# Side-chain changes in a minibinder against a metallohydrolase

A phenylalanine in a loop, flanked by cysteines, marked the binding site on the target, a D-Ala-D-Ala carboxypeptidase family metallohydrolase from Pseudomonadota. Every structure here was predicted, and every verdict on binding was computed from those models rather than measured.

Target sequence: MSERISPHFRRGEFACSCGCGFDTVDHGTLEILEATREHFGVPVTVTSGCRCPEYNARIGGAAHSQHKVSRAADIQVKGVDPDEVHDWIDANFPFVSLGRYDTFTHVDTRSDGPARWDG

Starting 70-residue binder: QLPRRVSELTDEQAVALARREAARLFGPEAARSEPEVFRHPRNGWYYIYFPRDGIITPMDEETFLHLLRQ

Folding the sequences together gives this model.
């Protein structure tokens, strides 16, 4: 069982899907995820955390993806529409970057943000 | 002698390079924090995270050569 790094999240939830072991998460990003978890009161699933450069390229990720530098997480909130998750984070943390996707919400703490886009 | 390839770095050498870059970008206080260190098992690249500044220093071959020349 991986190390608990905040009240509701363990380090392994952010690990690169390729199995290389890259599982760093930016503390700012983790704080946003914890706030989201506290607000909705239901489990938050990290569907994508870290991506090493090799894995990011393999799945067609953007060359400058924030997943490559541990600042991004794609999340789903149990029983909550991704648009509602997106809109709540937008209203409460306008300084973070958000991507609106059909089945998940992308959150990142890029230094040159905030960015907003539709996937 | 300094290694010629990122795959030949020790953790200590990789951290030293990353710490120098953090100090250059964010000042000497950033360079004093203890980093988290990850070395990719297949290509030997480093990812070094300084929690205080929220910065990861990815160190592939190109980045290593750039940092070495500074």
């Amino acid at each position: 069982m991986s190390e608990r790094i905040s009240p509701h999240f363990r380090r392994g939830e952010f690990a690169c899907s390729c199995g290389c072991g890259f599982d760093t998460v930016d503390h700012g990003t983790l704080e946003i995820l914890e706030a989201t978890r506290e607000h909705f009161g239901v489990p938050v699933t990290v569907t994508s955390g870290c991506r090493c450069p090799e894995y990011n390229a393999r799945i067609g990720g953007a060359a400058h993806s924030q997943h490559k530098v541990s600042r991004a997480a794609d999340i789903q909130v149990k029983g909550v529409d991704p648009d509602e998750v997106h809109d709540w984070i937008d209203a409460n943390f306008p300084f973070v970057s958000l991507g609106r996707y059909d089945t998940f919400t992308h959150v990142d703490t890029r230094s040159d943000g905030p960015a907003r886009w539709d996937g | 002698q300094l290694p010629r390839r990122v795959s030949e770095l020790t953790d200590e050498q990789a951290v030293a390079l990353a710490r120098r870059e953090a100090a250059r970008l964010f000042g000497p206080e950033a360079a004093r924090s203890e980093p988290e260190v990850f070395r990719h098992p297949r290509n030997g690249w480093y990812y070094i995270y300084f929690p205080r500044d929220g910065i990861i220093t990815p160190m592939d071959e190109e980045t290593f050569l750039h940092l070495l020349r500074q």

That phenylalanine, target F22, initially lay against binder F38 and Y47. Each design below altered the parent sequence, meaning the best binder found up to that point.

## Design 1

Changing N to G at position 43 was predicted to improve binding. Neither loop residue made steady contact with the target, but nearby binder W45 gained packing against target F22 and C52, while binder Y47 exchanged target P53 for T24. Glycine's flexibility may have let the adjoining strand settle differently. This became the parent sequence.

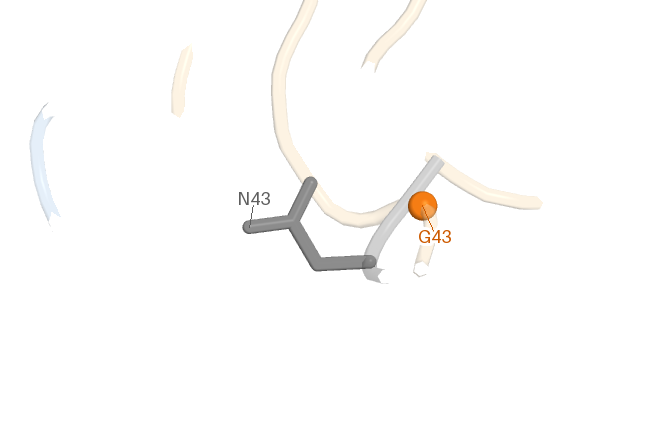
N to G at position 43, with the old residue gray and the new orange; target residues, blue in close-ups, were too distant to draw. In every panel, a dashed line is a polar contact in that particular model; the text goes by what most predictions agree on, which may be fewer bonds.

## Design 2

With H to D at position 40, P to D at position 41 and Y to F at position 47, computed binding went down sharply. Binder H40 and P41 had rested on target C20, and binder Y47 had hydrogen-bonded to target S70 and the V69 backbone. The variant could not be placed reliably, so the added charges and missing hydroxyl were only possible causes.

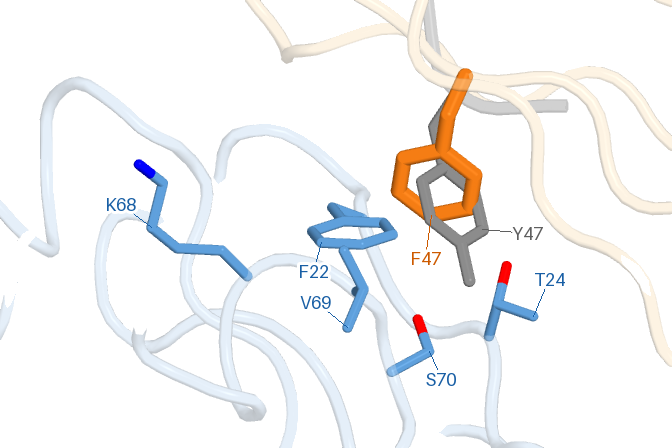
Y to F at position 47, overlaid on the parent's pose beside target F22, T24, V69 and S70.

## Design 3

A binder carrying E to D at position 36 and F to M at position 38 was predicted to bind far worse. On the first strand, E36 had formed a salt bridge with target R11, and F38 had covered target C20, G21 and F22. No dependable complex emerged, but a shorter acid and a lost ring could each have loosened the fit.

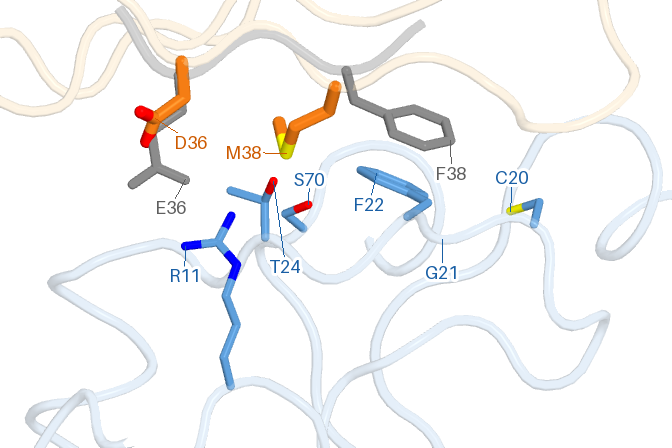
E to D at position 36 and F to M at position 38, overlaid on the parent's pose near target R11, C20, G21 and F22.

## Design 4

Combining H to N at position 40 with P to D at position 41 was predicted to impair binding greatly. Both original loop residues had touched target C20, with H40 also reaching target C52. The new arrangement was uncertain, though such polar replacements plausibly suited the nonpolar sulfurs poorly.

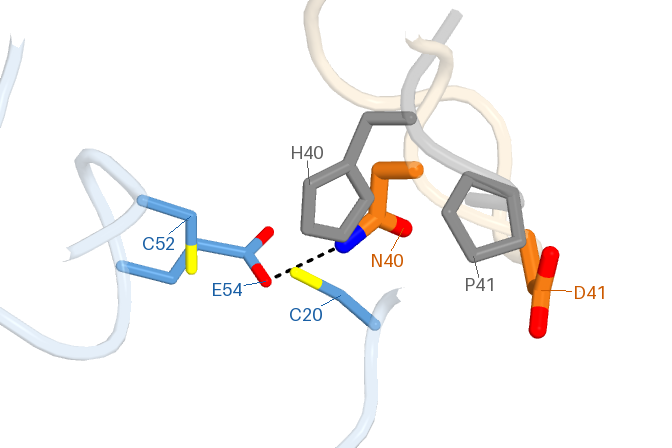
H to N at position 40 and P to D at position 41, with target C20, C52 and E54.

## Design 5

After F to G at position 38, H to Q at position 40 and Y to T at position 49, computed binding went down steeply. Binder Y49 had lain against target T24 and D26, hydrogen-bonding to D26 and the H27 backbone. Losing its ring and the two over target C20 probably removed much of the packing surface, although the binder's placement was unresolved.

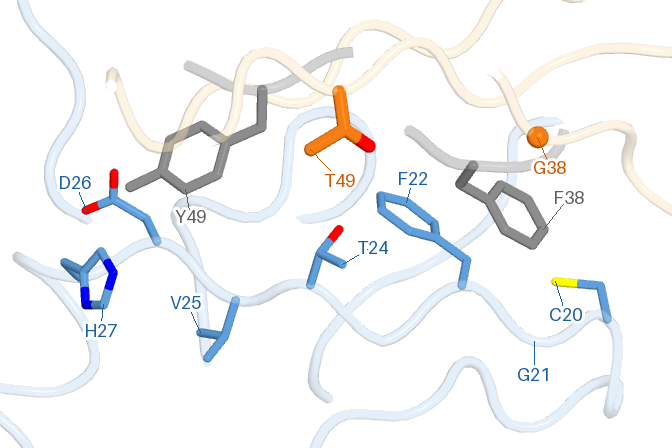
Y to T at position 49 and F to G at position 38, with target C20, F22, T24, D26 and H27.

## Design 6

The design with Q to E at position 13 and P to A at position 58 was predicted to bind far better. Position 13, in the first helix, had no steady target contact, and position 58 only grazed target V69 before and after. The contacts did not explain the gain, though removing proline may have regularized the third strand. Both changes entered the parent sequence.

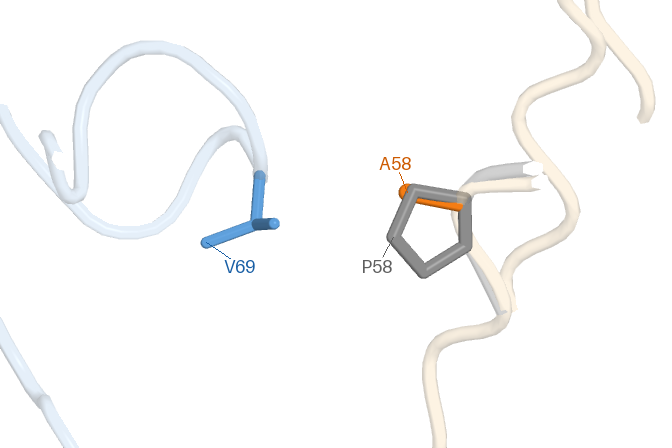
P to A at position 58, beside target V69.

## Design 7

Changing R to K at position 42 left computed binding about the same. The loop arginine had formed a salt bridge with target E54, whereas lysine found no lasting partner. That bridge apparently added little, at least while the positive charge remained. The parent sequence kept R42.

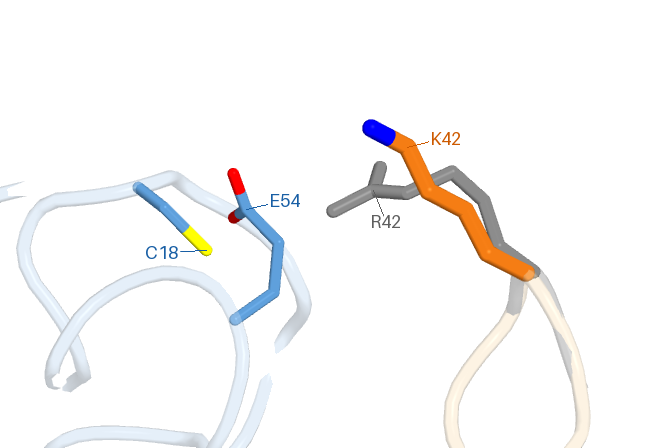
R to K at position 42, with target C18 and E54.

## Design 8

Together, F to Q at position 38, R to Y at position 42 and Y to I at position 47 were predicted to impair binding severely. Two rings that had met target F22 were gone, and isoleucine's side chain could not reproduce tyrosine's hydrogen bonds. Without a trustworthy model of the complex, these explanations remained tentative.

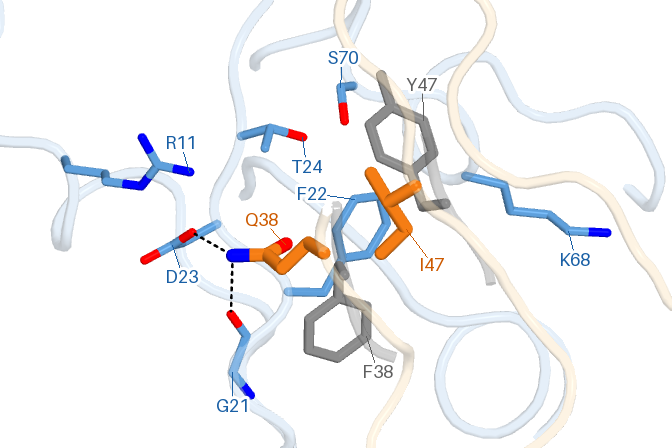
Y to I at position 47 and F to Q at position 38, with target G21, F22, T24 and S70.

## Design 9

With D to P at position 11, Y to H at position 47 and I to P at position 56, computed binding went up. Binder H47 kept the packing against target F22, T24 and V69 and the hydrogen bond to S70, suggesting that a smaller polar ring sufficed. Binder P56 met target V69 and R71 as isoleucine had, and position 11 stayed out of steady contact.

The hydrogen bond to the target V69 backbone disappeared, as did binder P51's packing against target H27, so the contacts offered no clear reason for the gain. All three changes were carried forward.

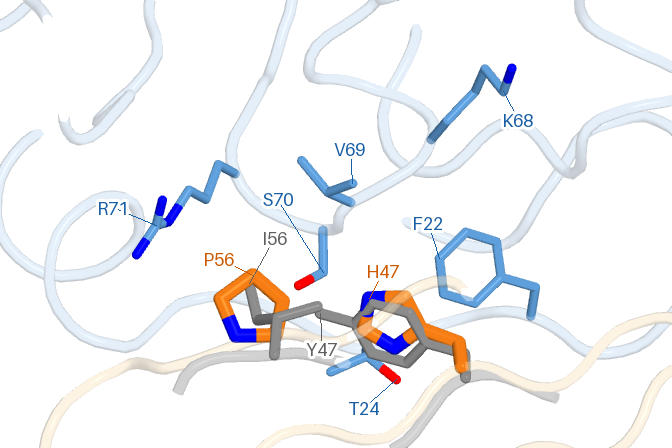
Y to H at position 47 and I to P at position 56, with target F22, T24, V69, S70 and R71.

## Design 10

Pairing F to Y at position 38 with P to H at position 51 was predicted to impair binding greatly. Binder F38 had fitted against target C20, G21 and F22, while binder P51 only brushed target H27. An added hydroxyl might have crowded that patch, or the binder's loop might have needed proline; the model was too uncertain to tell.

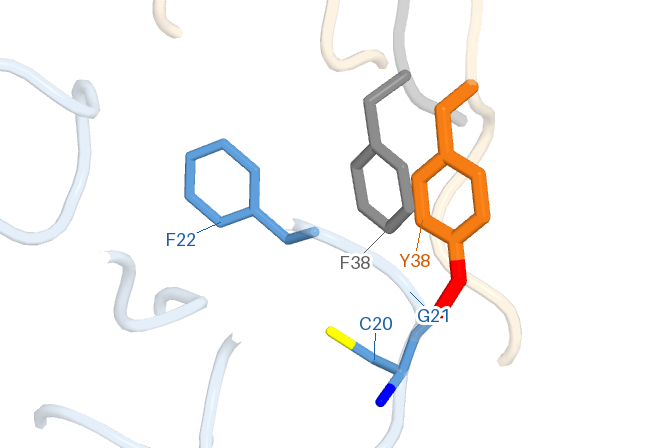
F to Y at position 38, with target C20, G21 and F22.

## Design 11

The variant with F to T at position 38 and R to G at position 42 was predicted to bind far worse. It had no well-defined position on the target. Threonine was probably too small to span target C20 through F22, and glycine could not form the bridge to target E54.

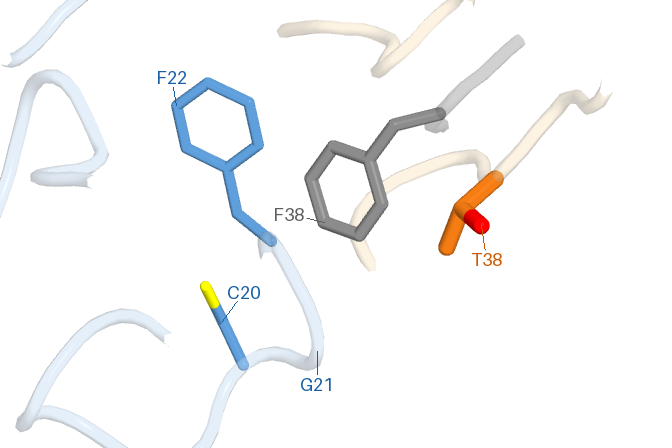
F to T at position 38, with target C20, G21 and F22.

## Design 12

Following E to R at position 36, F to P at position 38 and P to E at position 56, computed binding went down sharply. No reliable complex was obtained. Arginine could have repelled target R11, proline could have disrupted the first strand, and glutamate may have suited nonpolar target V69 poorly.

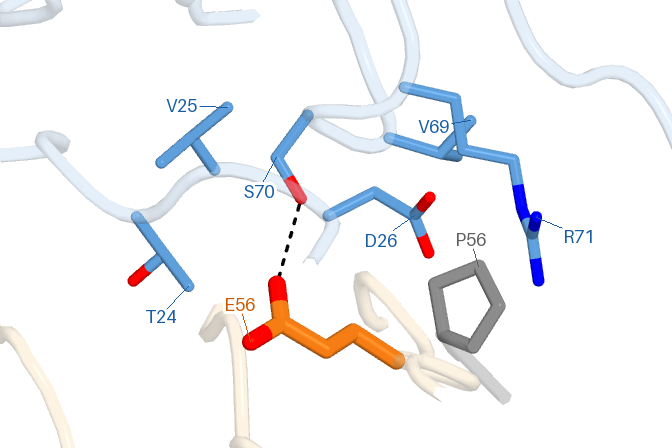
P to E at position 56, with target D26, V69, S70 and R71.

## Design 13

Changing P to L at position 41 and W to M at position 45 was predicted to impair binding severely. From the second strand, W45 had spanned target F22, C52 and P53, while binder P41 met target C20. The docking was doubtful, but methionine likely covered less surface, and leucine may have relaxed the loop.

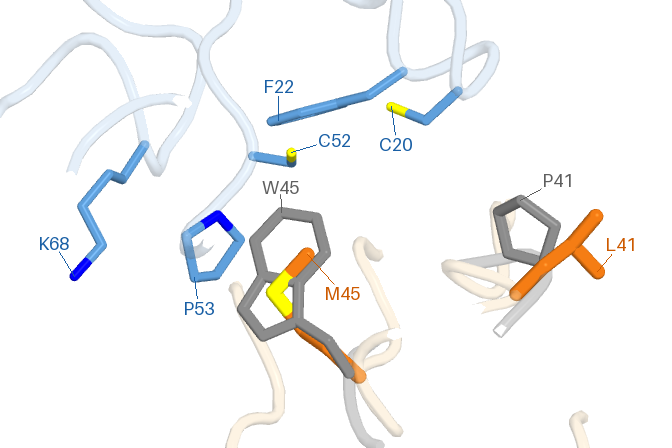
W to M at position 45 and P to L at position 41, with target C20, F22, C52 and P53.

## Design 14

A binder with F to Q at position 38 and G to A at position 54 was predicted to bind far worse. Q38 still touched target F22 and formed hydrogen bonds with target G21, D23 and T24, while A54 kept the backbone hydrogen bond to target R71. However, position 38 no longer packed against target C20 and G21, and binder H40 lost target C52. The new bonds apparently could not offset the lost packing or any strain from alanine.

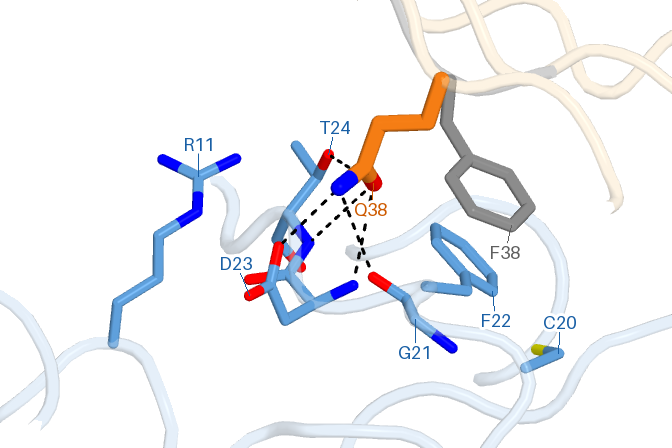
F to Q at position 38, with target C20, G21, F22, D23 and T24.

## Design 15

With F to W at position 38 and R to S at position 42, computed binding went down steeply. W38 retained phenylalanine's partners and added a hydrogen bond to the target G21 backbone, and binder H47 gained packing against target S70. Yet the bridge to target E54 vanished, and binder H40 lost target C20. Since losing that bridge was tolerated in design 7, the bulkier ring or the missing positive charge may have mattered more.

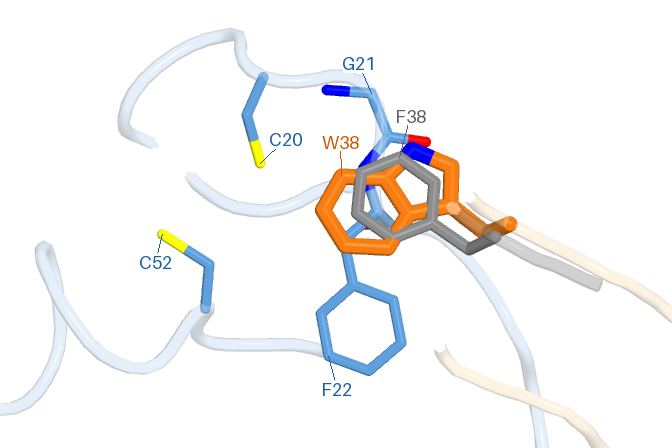
F to W at position 38, with target C20, G21, F22 and C52.

## Design 16

The combination of H to I at position 40, R to H at position 42 and Y to N at position 49 was predicted to bind far worse. The original residues had engaged the target's cysteines, E54 and the stretch around D26, respectively. Asparagine probably lacked tyrosine's reach, but no credible structure was available to check this.

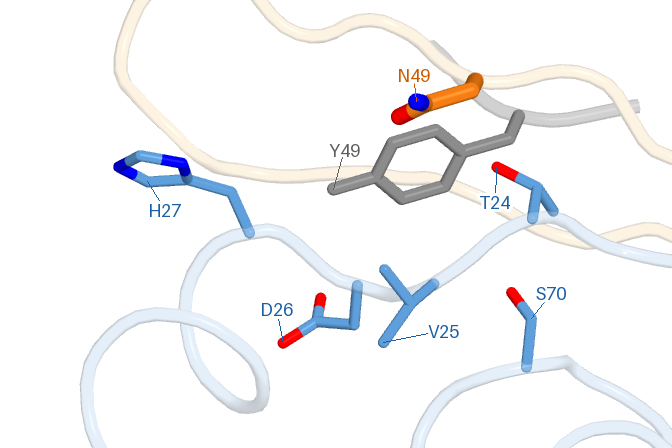
Y to N at position 49, with target T24, D26 and H27.

## Design 17

Changing F to M at position 38, W to L at position 45 and A to V at position 58 was predicted to impair binding greatly. Both rings had pressed against target F22, whereas A58 only skimmed target K68 and V69. Lost aromatic surface was a plausible cause, though the binding geometry remained unclear.

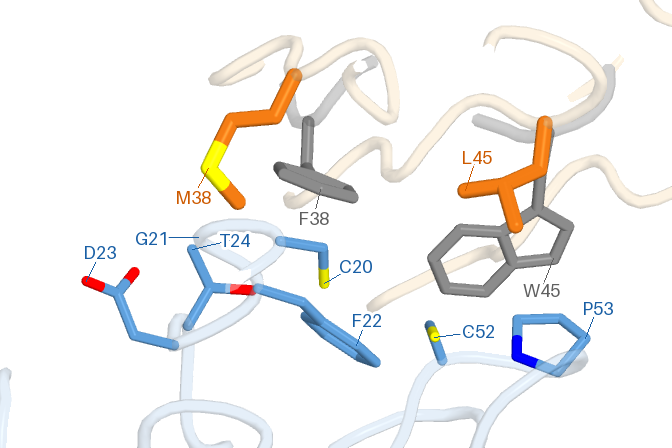
F to M at position 38 and W to L at position 45, with target C20, F22, C52 and P53.

## What this target wants from a binder

Design 9 was the best overall and was predicted to bind far better than the starting binder. It carried the new residues P11, E13, G43, H47, P56 and A58.

Final sequence: QLPRRVSELTPEEAVALARREAARLFGPEAARSEPEVFRHPRGGWYHIYFPRDGIPTAMDEETFLHLLRQ

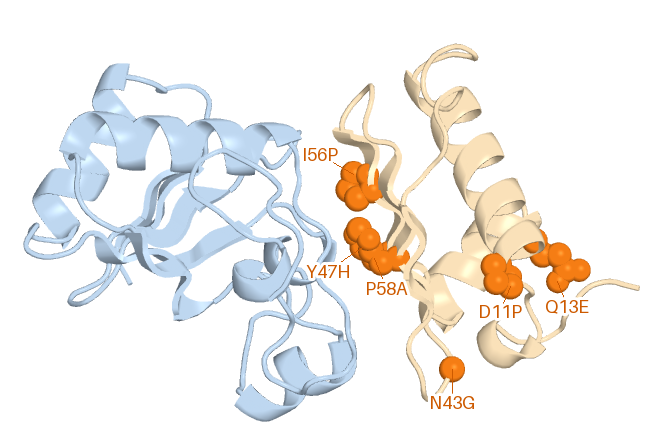
The final complex, with the target pale blue, the binder pale orange and the side chains that differ from the start as orange spheres.

The predictions favored rings around target F22, C20 and C52, supplied by binder F38, H40, P41 and W45. They also favored polar rings that both packed and hydrogen-bonded: histidine or tyrosine at position 47 for target S70, and Y49 for target D26 and H27. Binder G54 and P56 covered the edge formed by target V69 and R71. Binder E36 paired with target R11, while the bridge from binder R42 to target E54 appeared dispensable.

The predictions argued against trading ring packing for smaller, polar or charged side chains. Every design replacing F38 fared far worse, even with another aromatic residue, although each also carried other changes. The predicted gains came from designs that preserved the central packing and included changes at its margins or beyond.